# Fitting a minibinder to a cytochrome b5 domain

This site mixes oily side chains with charged and polar ones, so a binder must cover nonpolar surface without stranding a charge away from water or a partner. The target is a cytochrome b5 heme-binding domain-containing protein from unclassified Klosneuvirinae, possibly one domain of it.

Target sequence: MKMRSFTLDEVKVHNGEKDCWIVIRDFVYDVTEFLELHPGGKEVLLKCGGTDCTGEFEEIMHSDAAEKLMEKYLVGRYSRLVVKEVEED

Starting 69-residue minibinder: SEEEEIDEVFEEERQDLLALAERVEGEDAESLREEARRLEANRGSPDPARELFEAMMVRLMVVLALKQQ

Predicted structure:
Amino acid sequence: MKMRSFTLDEVKVHNGEKDCWIVIRDFVYDVTEFLELHPGGKEVLLKCGGTDCTGEFEEIMHSDAAEKLMEKYLVGRYSRLVVKEVEED
Amino acid sequence: SEEEEIDEVFEEERQDLLALAERVEGEDAESLREEARRLEANRGSPDPARELFEAMMVRLMVVLALKQQ
């Protein structure tokens, strides 16, 4: 079964206090509900809103088992194929 | 079993919180240790995915704040 795929243009508009998505690796997660639970961290998370913060998350992610449970907050896949990135790695 | 798998993931996340707490000081370290205690207290949660994602977000928030300072 295929998940829905989202382009950068689709993800980037979800960058507010009522609608915040982040990209981690090839996946998009809805983290809106967590902005209100940790008021000291809201400002920091919103800076990741609508963007790819894989690098920062990889510093803290150590377990594939946790990823399975995270599927509950998964919005879909992140697709890089629709928009050709400049200076792609 | 599913309960044993979830318990292992909780322990793994708890250890990650405590490891980061050793690398920082002050309020950040205390917040990480408090989150580790909250995660332990909630092992029987009816919503373990929420507990785990919250803990991971706290770790992410600390890492992001340190890089922006």

All structures and binding effects here are computed, not measured, and may be mistaken. Mutations always refer to the binder.

## M57H+M61F

Q: In helix 3, binder M57 touches target V31 and F34, while binder M61 touches target H38, G41 and L45. What happens when both become rings?

A: Predicted binding is far weaker, and no reliable pose emerges. Burying a polar histidine may be costly, but neither mutation is tested alone.

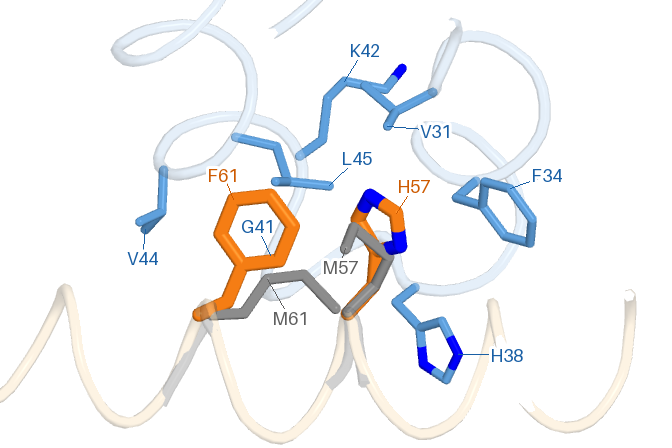
M57H+M61F overlaid on the earlier pose near target V31, F34, H38 and L45, with old side chains gray, new ones orange and target residues blue. Dashes in these pictures mark polar contacts in a single prediction; the text counts only contacts that most of the models share.

## M61A

Q: What if binder M61, lying against target H38, G41 and L45, shrinks to alanine?

A: The mutation is predicted to be neutral. Alanine keeps only target L45, suggesting that the methionine's extra reach adds little.

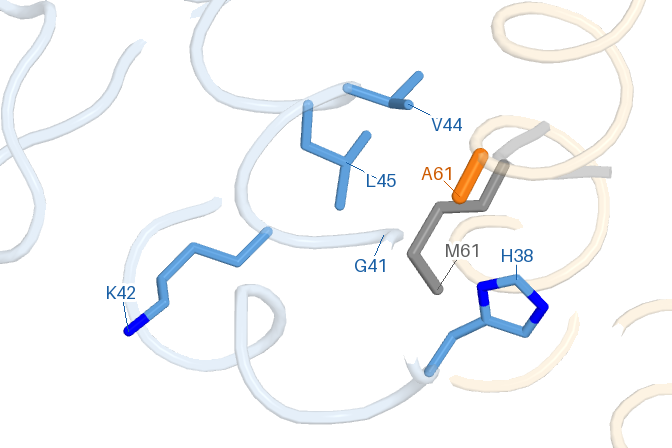
M61A beside target H38, G41 and L45.

## M56F+L60F

Q: In helix 3, binder M56 meets target F57 and M70, and binder L60 meets target E56, F57 and I60. How do two phenylalanines fare?

A: Predicted affinity is about the same. Binder F56 trades target M70 for I60, while binder F60 adds target I22 and C53. This patch seems to accept extra nonpolar bulk without rewarding it.

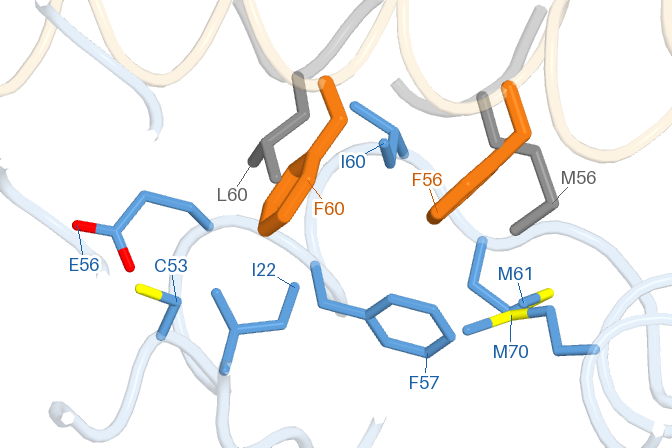
M56F+L60F among target I22, C53, F57, I60 and M70.

## A49I+E54T

Q: Also in helix 3, binder A49 rests on target L69 and K72, and binder E54 on target F34 and L37. What do branched replacements do?

A: The pair is predicted to be neutral. Isoleucine finds no new partner, and threonine keeps only target L37, so the glutamate's charge appears dispensable.

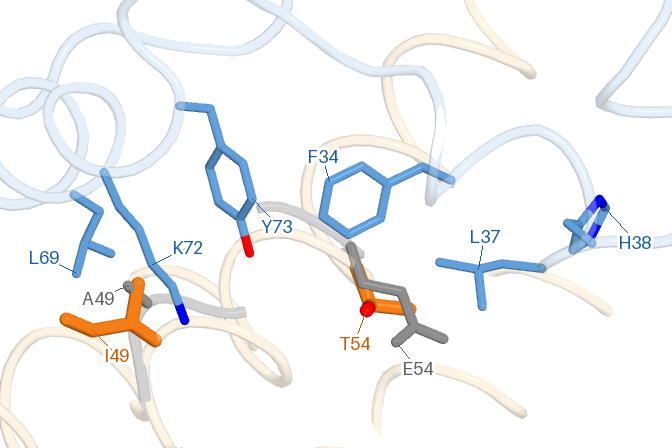
A49I+E54T near target F34, L37, L69 and K72.

## E12I+A49Q

Q: Binder E12 in helix 1 grazes target S63, and binder A49 touches target L69 and K72. What if the first turns nonpolar and the second polar?

A: The calculation shows no clear preference. Isoleucine makes no lasting contact, and glutamine retains target L69. Both positions seem peripheral in this design.

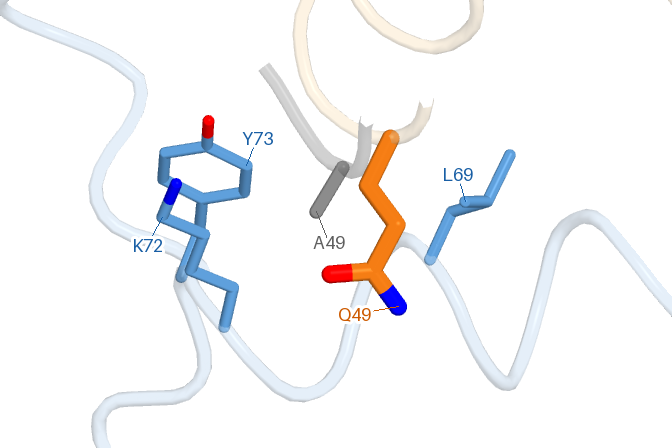
A49Q beside target L69, K72 and Y73.

## L52W+F53D

Q: In helix 3, binder L52 touches target L69, and binder F53 sits among target V31, F34, M70 and Y73. How do tryptophan and aspartate compare?

A: They are strongly disfavored by the calculation, which yields no dependable pose. A carboxylate in that oily pocket is a likely cause, though tryptophan's bulk may contribute.

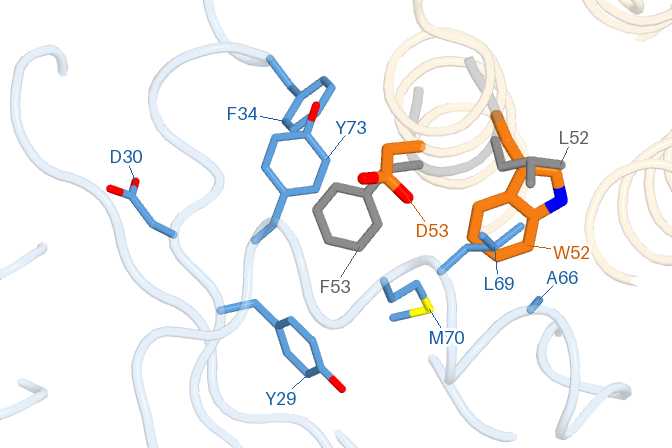
L52W+F53D overlaid on the earlier pose near target F34, L69, M70 and Y73.

## V9I+E12P

Q: In helix 1, binder V9 touches target A65 and A66, while binder E12 skims target S63. What follows from isoleucine and proline?

A: Predicted binding hardly changes. Isoleucine keeps target A65, perhaps enough to stand in for valine. Proline has no stable contact, and its usual strain on a helix brings no evident net cost.

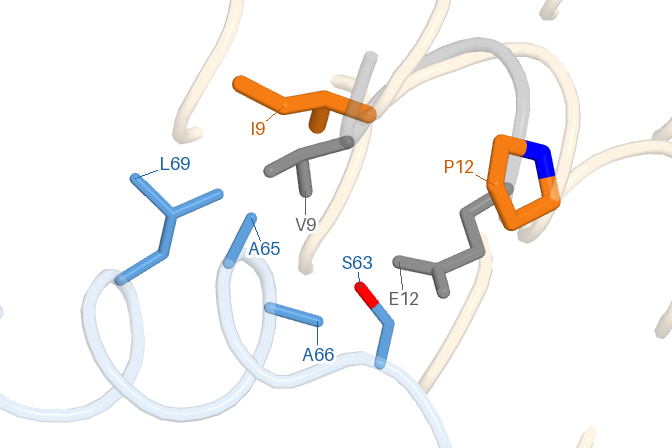
V9I+E12P near target S63, A65 and A66.

## D16Y+D28Y

Q: Binder D16 in helix 1 only brushes target I60 and H62, and binder D28 in helix 2 has no regular partner. What if both become tyrosine?

A: Predicted affinity rises, and both mutations are carried forward in the best design so far. Binder Y16 lies against target loop residues M61, H62 and S63, while binder Y28 remains unengaged. A ring covering the loop is the plausible reason, although this pair does not isolate it.

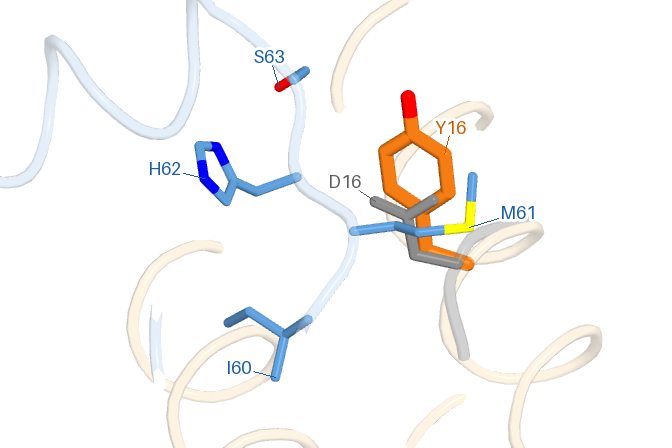
D16Y beside target I60, M61, H62 and S63.

## L52I+L60A

Q: Binder L52 touches target L69, and binder L60 now rests on target E56. What comes of reshaping one leucine and shortening the other?

A: Predicted binding is weaker. Isoleucine scarcely reaches target L69, alanine meets target F57 and I60, and binder Y16 loses target S63. Looser nonpolar packing at either position could be responsible.

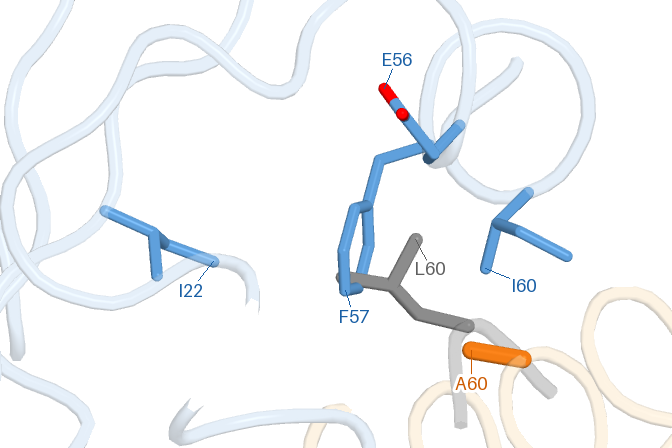
L60A near target I22, E56, F57 and I60.

## E13M

Q: Binder E13 in helix 1 touches target A66 and hydrogen-bonds to the side chain and backbone of target S63. How does methionine fare?

A: It is predicted to be highly beneficial and joins both tyrosines in the best design so far. Methionine settles against target I60 and M61. Binder I6 and V9 gain target L69, and binder E12 gains target M61. A flexible oily chain probably seats helix 1 better than a charged group that is costly to take out of water.

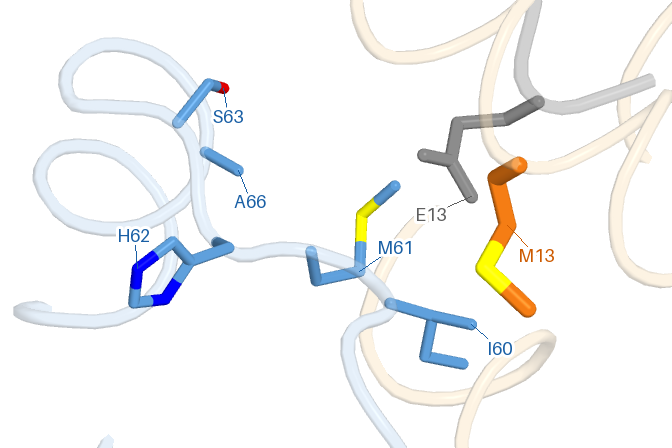
E13M among target I60, M61, S63 and A66.

## E12D+M56T

Q: Binder E12 now touches target M61, and binder M56 reaches target F57, M61 and M70. What if both are shortened?

A: Predicted affinity falls sharply. Aspartate has no persistent contact, threonine keeps only target F57, and binder M13 loses target I60 and M61. Reach toward that loop seems important, though the blame cannot be divided.

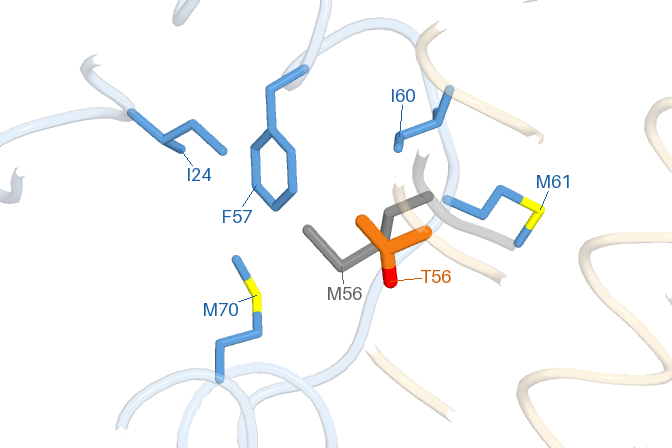
M56T near target F57, M61 and M70.

## L52E+F53V

Q: Binder L52 touches target M61 and L69, while binder F53 nestles among target Y29, V31, F34, M70 and Y73. What do glutamate and valine do?

A: The variant is predicted to be strongly deleterious, and its pose shifts. Glutamate hydrogen-bonds to target S63 and touches A66 and L69, while valine meets target F34, L69 and Y73. An underfilled pocket, a charge on oily surface, or both may outweigh the new bond.

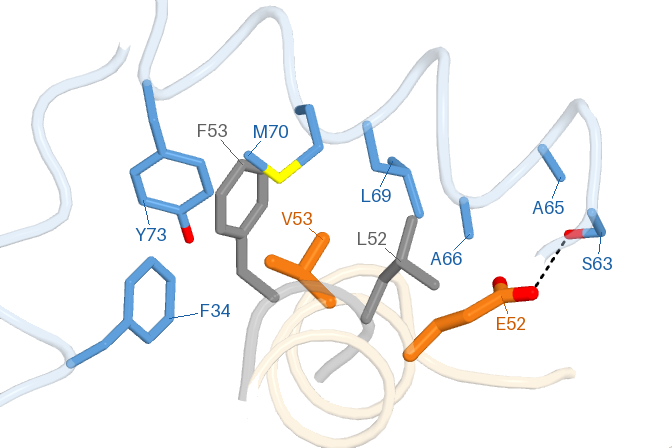
L52E+F53V near target F34, S63, L69 and Y73.

## K67E

Q: Near the end of helix 3, binder K67 forms a salt bridge with target E56. What does reversing its charge do?

A: Predicted binding is much weaker. The new glutamate stays against target E56, so repulsion probably replaces attraction.

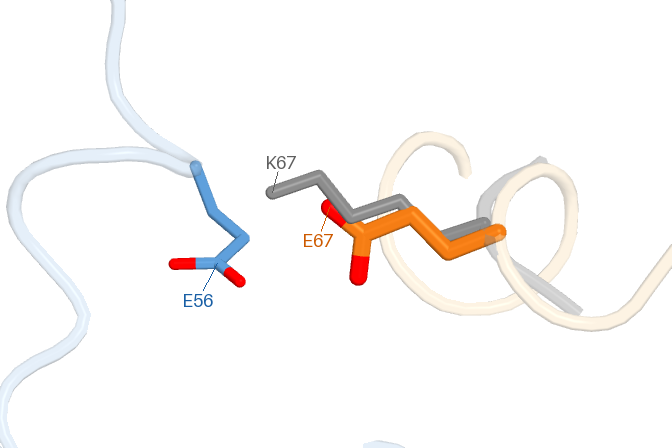
K67E beside target E56.

## E5W+L60I

Q: Binder E5 in helix 1 grazes target A65, and binder L60 contacts target L45, E56 and F57. How do tryptophan and isoleucine fare?

A: The calculation strongly disfavors them. Tryptophan covers target A65 and L69, but isoleucine loses target L45, and binder E12 and L52 lose target M61. Either the large ring or isoleucine's branching near the backbone may disturb the fit.

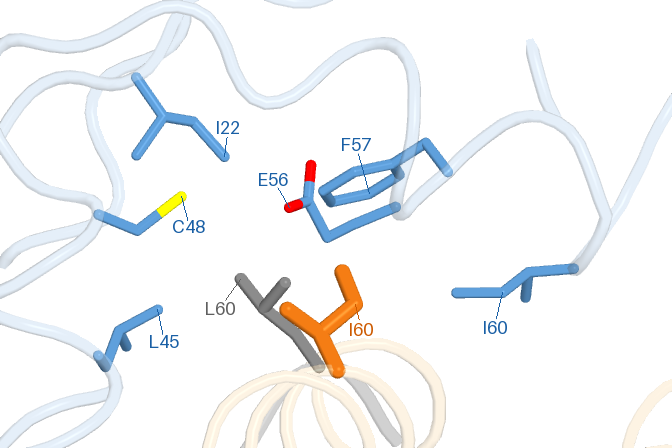
L60I near target L45, E56 and F57.

## E54R+M61Y

Q: Binder E54 lies along target F34 and L37, and binder M61 along target H38, G41 and L45. What about arginine and tyrosine?

A: Together they are predicted to be neutral. Arginine keeps the same partners, presumably through its carbon chain, and tyrosine adds target V44. This tolerance of a ring hints that histidine is the greater problem in M57H+M61F.

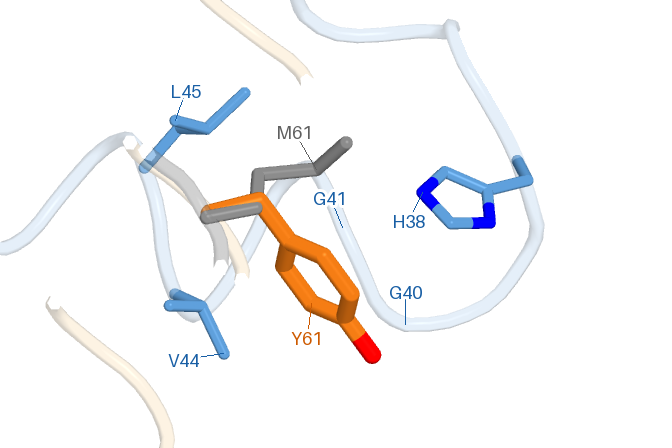
M61Y beside target H38, G41, V44 and L45.

## Y16D+F53M

Q: Binder Y16 covers target I60 and M61, and binder F53 occupies the pocket around target F34. What if both rings go?

A: Predicted affinity falls steeply. Aspartate only skims target H62, while methionine keeps target F34, M70 and Y73 but loses Y29 and V31. Both losses of aromatic surface could contribute.

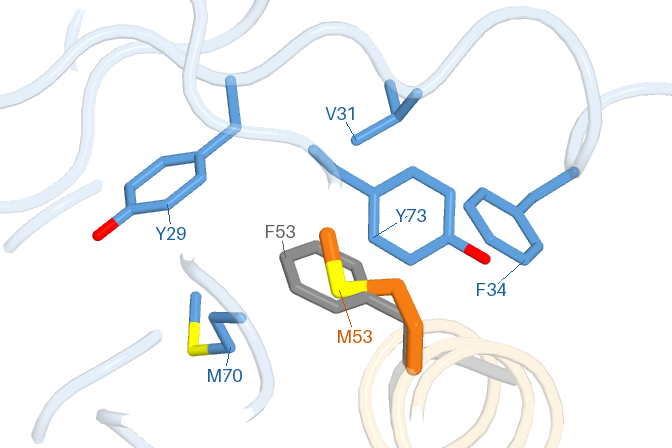
F53M among target Y29, V31, F34, M70 and Y73.

## V9A

Q: Binder V9 now contacts target M61, A65, A66 and L69. What is the effect of trimming it to alanine?

A: This mutation is predicted to be highly deleterious. Alanine just brushes target A65, binder I6 loses target L69, and binder M13 and Y16 lose target I60. Bulk here apparently helps position the rest of helix 1.

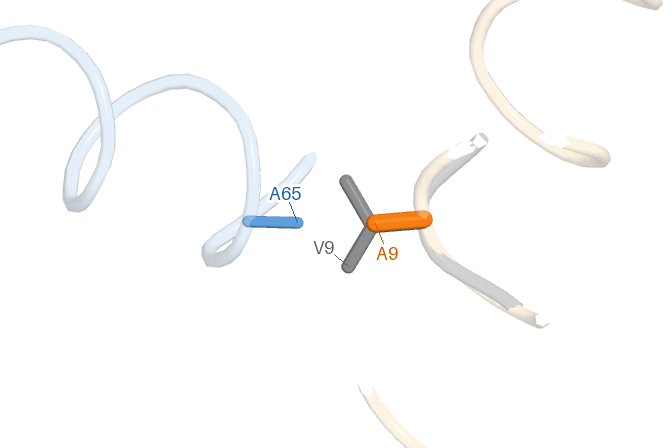
V9A near target A65, with the earlier binder overlaid on the new pose.

## L60S

Q: Binder L60 sits against target L45, E56 and F57. How does a small polar serine compare?

A: Predicted binding is far weaker, and the binder adopts another pose. Serine now touches target F34 and L37, hydrogen-bonding to the latter's backbone. The leucine likely acts as a nonpolar anchor for helix 3.

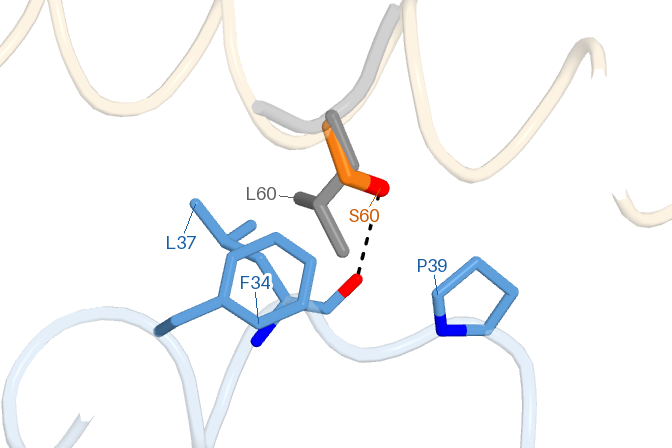
L60S near target F34, L37 and P39, with the earlier binder overlaid on the new pose.

## L60A+M61R

Q: Binder L60 meets target L45, E56 and F57, and binder M61 meets target H38, G41 and L45. What happens with alanine and arginine?

A: The pair is heavily disfavored by the calculation, leaving no trustworthy pose to explain why. Losing the leucine fits the other variants that shrink it, and a charge near target L45 may add to the cost.

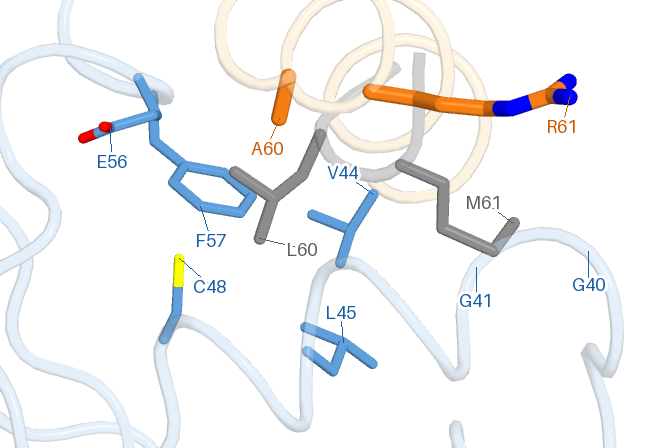
L60A+M61R near target G41, L45, E56 and F57.

## What this target wants

The best design overall carries E13M+D16Y+D28Y, with a confidently modelled interface and far stronger predicted binding than the start.

Final sequence: SEEEEIDEVFEEMRQYLLALAERVEGEYAESLREEARRLEANRGSPDPARELFEAMMVRLMVVLALKQQ

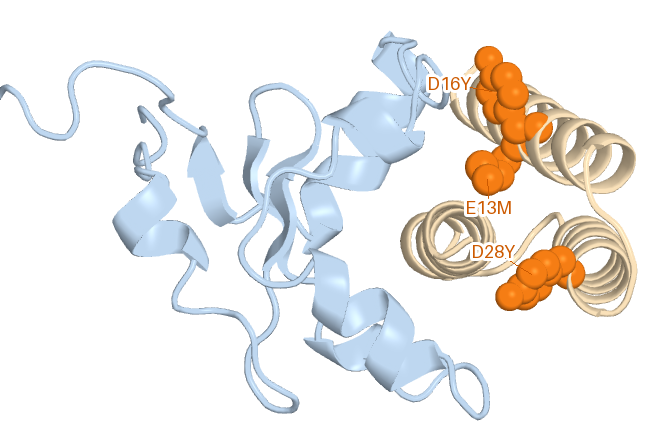
The final complex, with the target pale blue, the binder pale orange and the side chains of E13M+D16Y+D28Y as orange spheres.

The predictions favor a nonpolar face on binder helix 3, built from L52, F53, M56, M57 and L60. Position 53 appears to need an aromatic ring for the pocket around target F34, and positions 56 and 60 large nonpolar side chains near target F57. Of these five, only position 60 is tested alone.

On binder helix 1, they favor valine-like bulk at 9, methionine at 13 and probably tyrosine at 16, together covering target I60, M61 and the helix bearing A65 and L69. Binder position 67 prefers a positive charge facing target E56. Binder positions 49, 54 and 61 accept several substitutions, and Y28 has no evident role at the interface.

The predictions argue against shrinking the nonpolar anchors, putting polar or charged groups into the oily core, and setting an acid opposite target E56. An added contact or hydrogen bond is no guarantee of stronger predicted binding when the surrounding fit suffers.